Designing a minibinder for the Priunavirus tail terminator protein

The chemical problem at this site on the Priunavirus tail terminator protein was how to cover a patch of aromatic and aliphatic side chains, spread over strands, loops and a helix, while accommodating the acidic groups among them. Burying such a surface can drive association, but stripping water from a charge without giving it a partner is costly. All structures and binding outcomes here were computed, not measured.

Target sequence: MSNRLAIRKAYEQRIRECLDGTHPTEYFNTVPGALVGKFKTFEEIKQFPYIALNLGTETQDYQPSAQRWKYQPMTVMIFVKDNDDARREEALETLIYDLEKILDSHKKLRYTINRPDGGGDSGTIIDCSITSTGTDEGLLNPFALAEISFTVRYLTDTRLL

Starting binder: DFTPLEPYMIEILRFMIKEAAESGSPDAPEKRAELEKKLRDVTAEFEAADRRRERRRRRRRRR

In silico complex, binder last:
Amino acid sequence: MSNRLAIRKAYEQRIRECLDGTHPTEYFNTVPGALVGKFKTFEEIKQFPYIALNLGTETQDYQPSAQRWKYQPMTVMIFVKDNDDARREEALETLIYDLEKILDSHKKLRYTINRPDGGGDSGTIIDCSITSTGTDEGLLNPFALAEISFTVRYLTDTRLL
Amino acid sequence: DFTPLEPYMIEILRFMIKEAAESGSPDAPEKRAELEKKLRDVTAEFEAADRRRERRRRRRRRR
């Protein structure tokens, strides 16, 4: 499993844990874990709210210390449905709040990877930075969606292991 | 890098147009027409924004 796939899965799991209903003083929302996942087509979304993560185009920079910095853009999409305008807006905006709080609170996210030899490794990201937040601006009644873009920075070793 | 917000908005609008077209509701033709106008407006806005990003990217590359 690649580092970036493992990092995406670690964020999915952290979102599930934060929004599992056991932290009602920290987060507005409780979201079933099955509704946190990868990007899929809108028609495949059968229950709301749905929270989706995807990887953007990764860039890299080689360092003199035989390390490679990697800059992995990532996107969280939020999908909500409600026929009531006020409830729909509140559902979207409180989920934005919760997710931005999760991202800002976990800037040293740990992740695990499997090596080809069957052994396991763990890593820790260097940083997580939110770069933008956007919405459909109320154009999709009875649906609403939001996009939170962020960049994860991490290191890999260019020599071996 | 491309934001997935734009393609999802278009996908959702197309989904709602299809549902309105398949509905037996008396207001389905008016609702469909409204959604089709909204789709055209959103698509035009995204195409204009894409042209602006491409012009900026070309200028930065040449600078």

The binder lay with its first helix across the site. Its P4 and L5 met the target's strands, Y8 sat against target F39, M77 and F79, and M9, I12, L13, F15 and M16 gathered around target L140 and F143. Each mutant was built on, and compared with, the best design so far, called the reference. Replacements always refer to the binder.

For the T3Y, E11Q, L13M mutant, binding to the target probably deteriorated. In the loop before the first helix, Y3 traded threonine's hydrogen bond to target E147 for contacts with target F39 and N54. Q11 kept the hydrogen bond to the target's F42 backbone but left T41, and M13 still lay on target L140. No single replacement could be blamed.

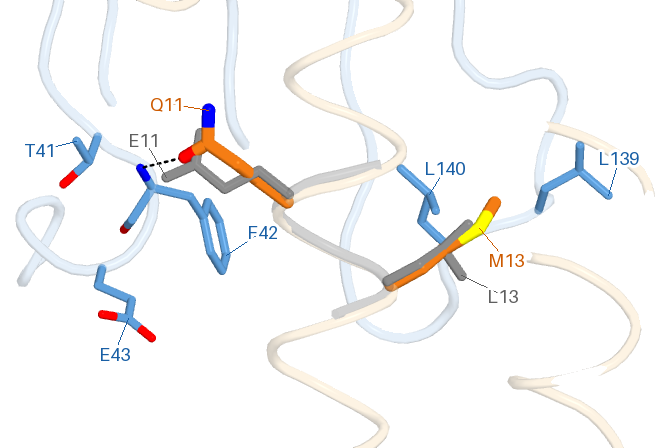
E11Q and L13M near target T41, F42 and L140, with old side chains gray, new ones orange and target residues blue. In every panel, a dashed line is a polar contact in that particular model; only those that persist from model to model count as bonds in the text.

Given Y8S and L35W, predicted binding dropped. Tyrosine had covered target F39, M77 and F79 and hydrogen-bonded to the K40 backbone, whereas the short serine only grazed the surface. W35, in the second helix, just brushed target N141. Either the lost packing or the added bulk could have been responsible.

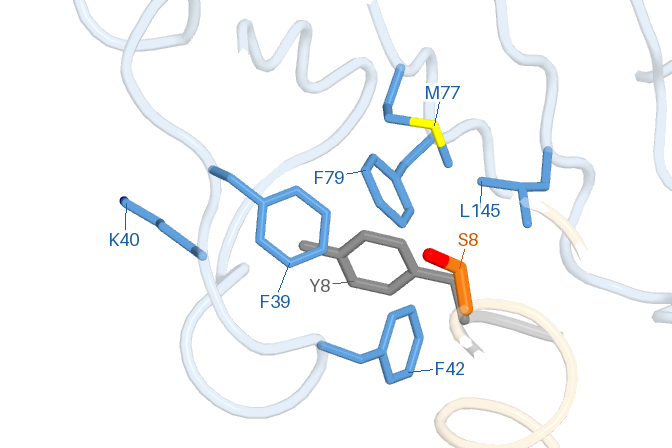
Y8S with target F39, K40, M77 and F79.

Introduced together, M16L, K18R and K38R produced a predicted gain in binding, and this mutant became the reference. The partners were unchanged: L16 lay on target L140 and F143, R18 formed a salt bridge with target E43, and R38 reached from the second helix to the side chain and backbone of target L139. Leucine is less flexible than methionine and arginine offers more hydrogen-bond donors than lysine, so any of these might have helped.

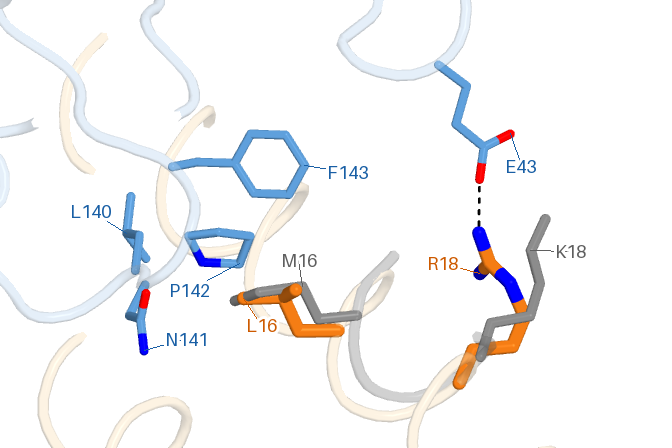
M16L and K18R with target E43, L140 and F143.

With T3S and P7Q, binding probably improved again, and both were carried into the new reference. S3 gave up the hydrogen bond to target E147, and position 7 had no lasting contact before or after. Binder I12 gained target L145, while P4 left target M77. Removing a proline from the first helix may have let it settle differently, though the pair was not separated.

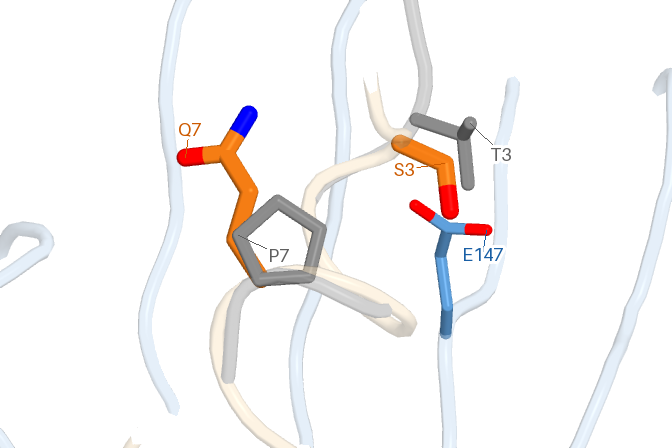
T3S and P7Q with target E147.

Given Y8R, F15Q and R18K, modelled binding fell steeply. R8 kept tyrosine's partners but brought a charge to a nonpolar patch. Q15 retained target F42 while losing E43 and F143, and K18 hardly reached target E43. Binder P4 and L5 also lost contacts, suggesting that the helix had loosened at both ends.

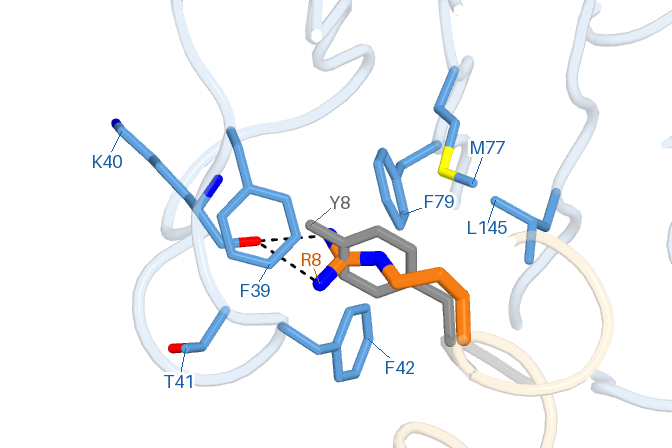
Y8R with target F39, K40, M77 and F79.

Y8S, I12V and V42L produced no net change in predicted binding, so the reference stood. Of tyrosine's partners, S8 kept only target F79, but binder P4 and L5 picked up target M77, perhaps compensating. V12 retained all of isoleucine's partners, and binder L42, in the second helix, rested on target L139, which valine had only skimmed.

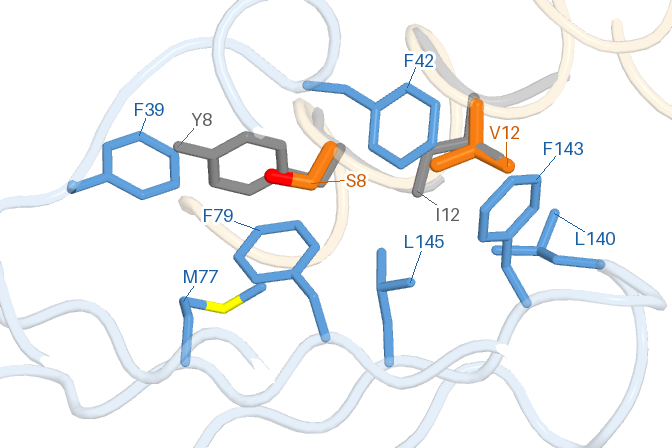
I12V and Y8S with target F39, F42, F79 and F143.

For the M9R, L13Y mutant, binding probably weakened. R9 stayed against target D136 and L140 and exchanged L139 for L145, with no salt bridge to the aspartate. Y13 added a hydrogen bond to the target's L139 backbone, but binder R38 stopped packing on that leucine and L5 lost its backbone hydrogen bond to target E147. The new polar contact apparently did not repay those losses.

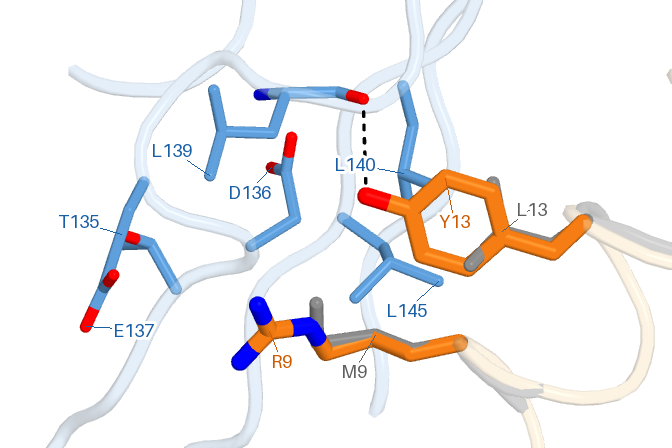
M9R and L13Y with target D136, L139 and L140.

Predicted binding dropped sharply given P4L, L5M and I12T. L4 shifted from target T75 and E147 toward N54 and M77, while M5 lost target G134 and the backbone hydrogen bond to E147. T12 left target L145 and put a hydroxyl among nonpolar groups. Since threonine is about the size of valine, its polarity was a likelier liability than its size.

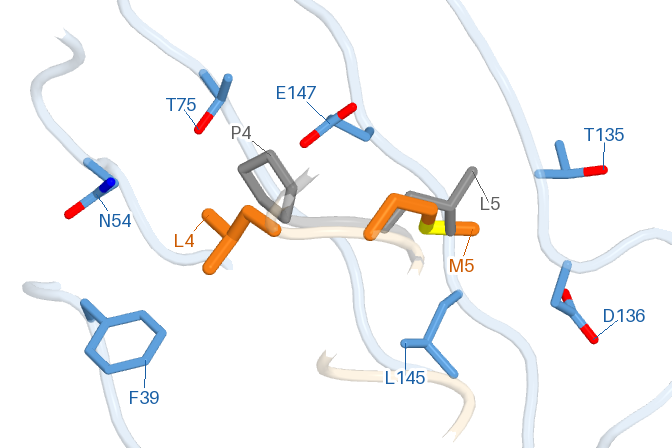
L5M and P4L with target N54, T75, T135 and E147.

Introduced into the reference, L5Q, I12V and L13A produced a large loss in computed binding. Q5 kept the backbone hydrogen bond to target E147 but abandoned G134, T135 and L145. A13 scarcely reached target L140, and binder R38 lost its hydrogen bond to target L139. V12 held its contacts, which pointed toward the missing leucines.

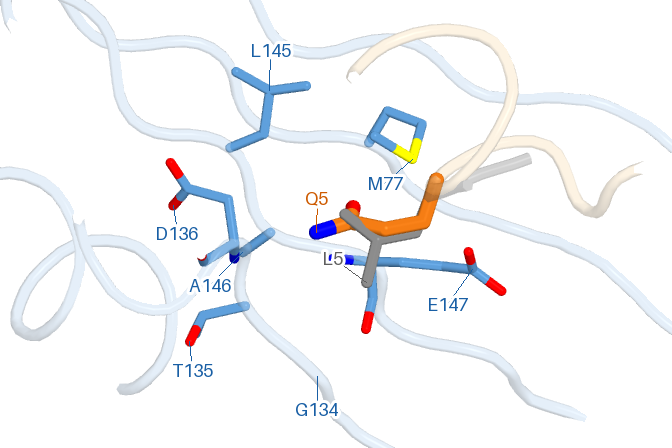
L5Q with target G134, T135, L145 and E147.

With I12V and R61N, binding probably persisted unchanged, and neither was kept. V12 still touched target F42, L140, F143 and L145, while position 61, near the binder's C terminus, made no stable contact either way. This was the cleanest sign that position 12 could spare a methyl group.

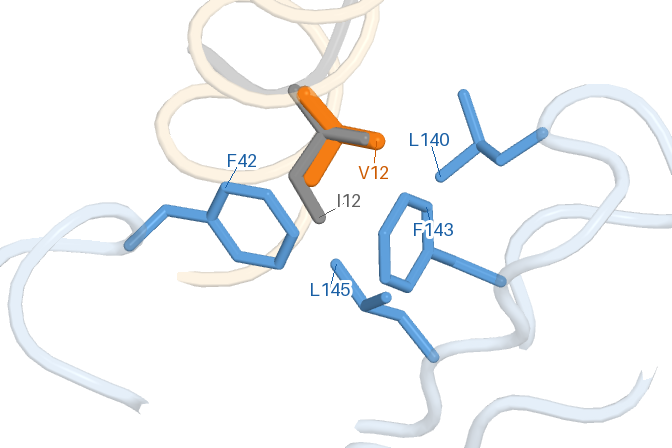
I12V with target F42, L140, F143 and L145.

Given P4V, I12F and V42S, binding was predicted to drop heavily. V4 exchanged target E147 for M77, and binder S42 remained marginal to the interface. F12 added target F79 to isoleucine's partners, but binder F15 left target E43 and binder E11 came close to that like charge. The larger ring may have displaced the helix, although it was not tested alone.

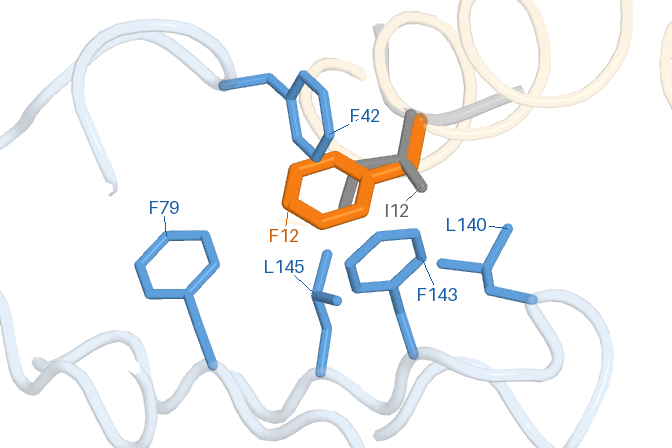
I12F with target F42, F79, L140, F143 and L145.

The pair Y8S and I12V left predicted binding level, and the reference stayed. S8 again touched only target F79, V12 kept its partners, and binder P4 and L5 moved onto target M77. Tyrosine thus seemed dispensable in this background. The earlier loss with Y8S might have reflected L35W or the different reference.

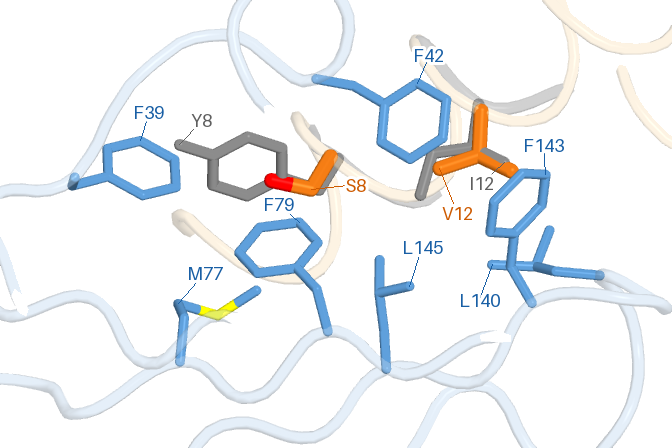
I12V and Y8S with target F42, M77, F79 and L145.

For the E11N, L16F, R18N mutant, binding probably declined. The shorter asparagines lost the hydrogen bond to the target's F42 backbone and the salt bridge to target E43. F16 kept leucine's partners, but binder I12 and F15 both came off target F143, as though the new ring had crowded them out.

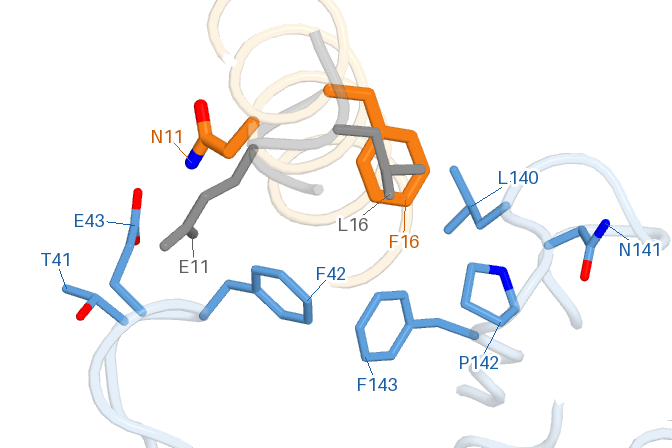
L16F and E11N with target F42, E43, L140 and F143.

Given M9N, I12Y and F15H, predicted binding fell drastically. The original residues had covered much of the hydrophobic patch, including target F42, L139, L140 and F143, and every replacement was more polar. The mutant could not be placed reliably on the target, so its contacts offered no explanation.

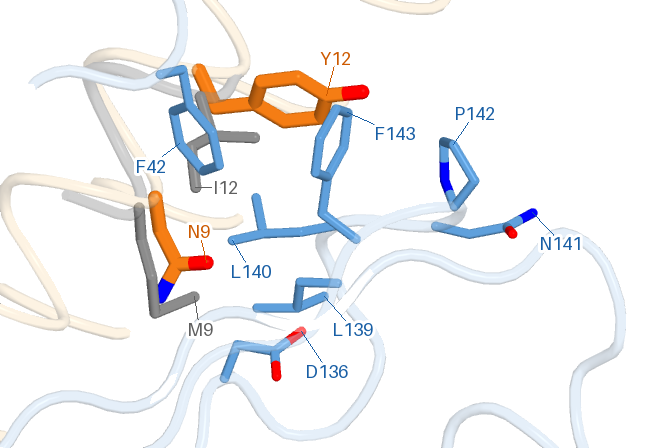
I12Y and M9N with target F42, D136, L140 and F143.

L5I, I12L and F15L produced a large predicted loss in binding, despite all being hydrophobic. I5 lost target G134 while gaining M77 and A146, L12 lost target L145, and L15 kept only target F42. Shape evidently mattered too: leucine branches farther from the backbone than isoleucine or valine and lacks phenylalanine's flat face.

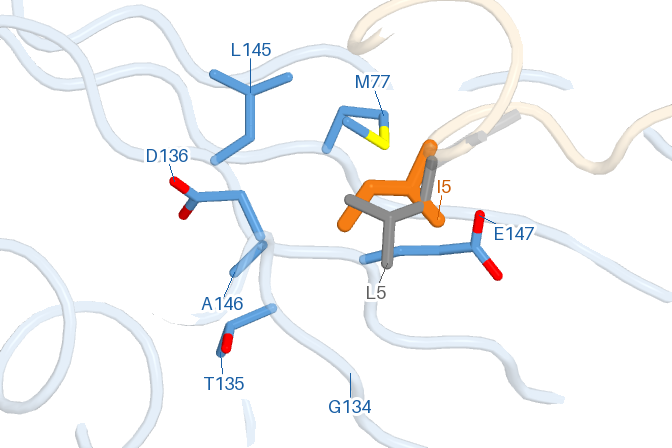
L5I with target M77, G134, L145 and A146.

With P4R, L16Y and V42I, binding probably deteriorated greatly. R4 gained a backbone hydrogen bond to target E147 but packed only against target F39, and binder I42 stayed peripheral. Y16 hydrogen-bonded to the target backbone at L140 and N141, yet binder I12 and F15 lost target F143, just as with F16. That repetition suggested that a ring at position 16 competed with its neighbors.

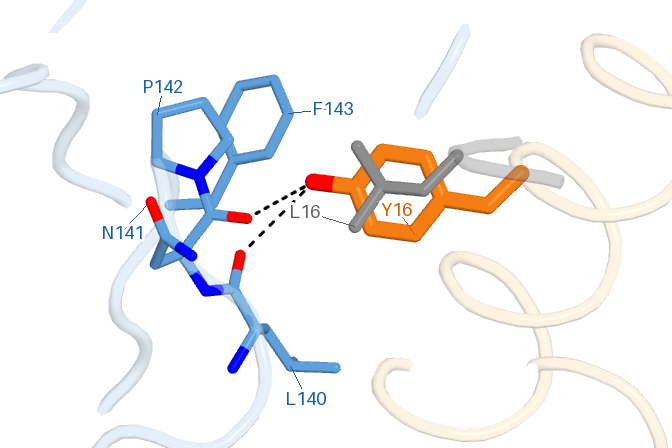
L16Y with target L140, N141, P142 and F143.

Modelled binding dropped a long way given L5N, M9F and R38V. N5 lost target G134, T135 and L145 along with the backbone hydrogen bond to E147. V38 no longer reached target L139, and binder I12 left target L145. F9 kept methionine's partners, making the other replacements the more obvious suspects.

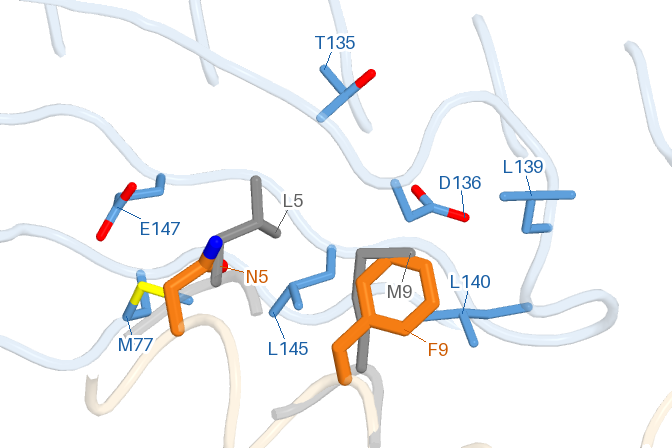
L5N and M9F with target T135, D136, L139 and L145.

Introduced into the reference, I12V and V42L produced no net change in predicted binding and were not kept. V12 preserved its contacts. Binder L42 settled on target L139 as binder M9 left it, so the added packing may simply have replaced what was lost.

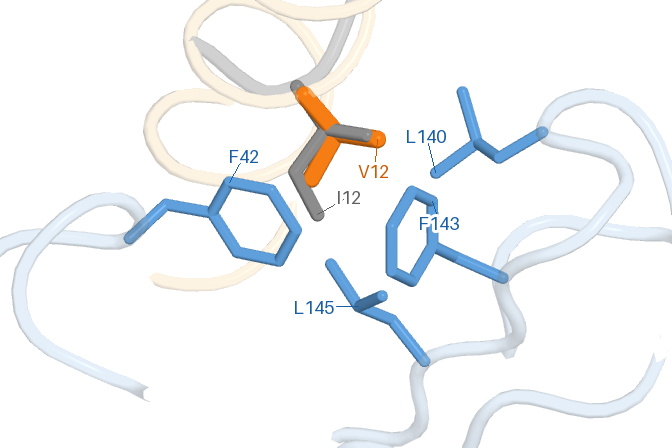
I12V with target F42, L140, F143 and L145.

The best design overall carried T3S, P7Q, M16L, K18R and K38R. It was predicted to bind far better than the start, with a confidently modelled interface.

Final binder: DFSPLEQYMIEILRFLIREAAESGSPDAPEKRAELEKRLRDVTAEFEAADRRRERRRRRRRRR

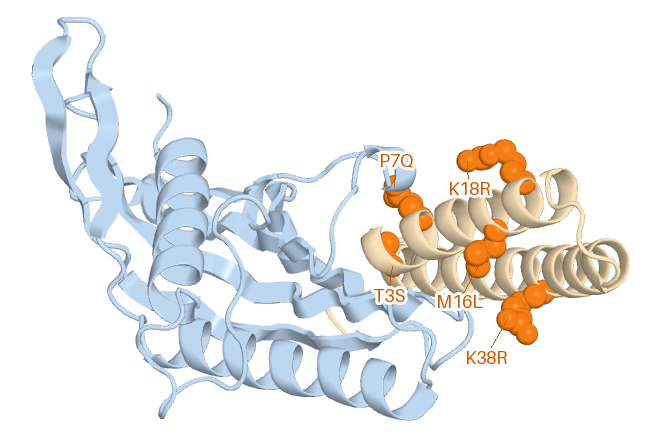
The final complex, with the target pale blue, the binder pale orange and side chains that differ from the start as orange spheres.

What the predictions favored was a closely fitted hydrophobic face on the binder's first helix. That meant P4 against target F39 and T75, L5 over target T135 and L145, isoleucine or valine at 12 among target F42, L140, F143 and L145, and F15 across target F42 and F143. Binder M9, L13 and L16 completed the cover of target L140 with aliphatic side chains. At the edges, long polar side chains were favored: E11 reaching the target's F42 backbone, R18 pairing with target E43, and R38 meeting target L139. Position 8 accepted tyrosine or, alongside V12, serine.

Because replacements came in groups, the cautions were inferences. The predictions went against polar groups at binder positions 5, 9, 12 and 15, rings at 12 or 16, replacing P4, and shortening the edge residues. Even hydrophobic swaps at 5 and 15 appeared only in mutants predicted to bind much less well, so this target seemed to want the right shape as well as a nonpolar surface.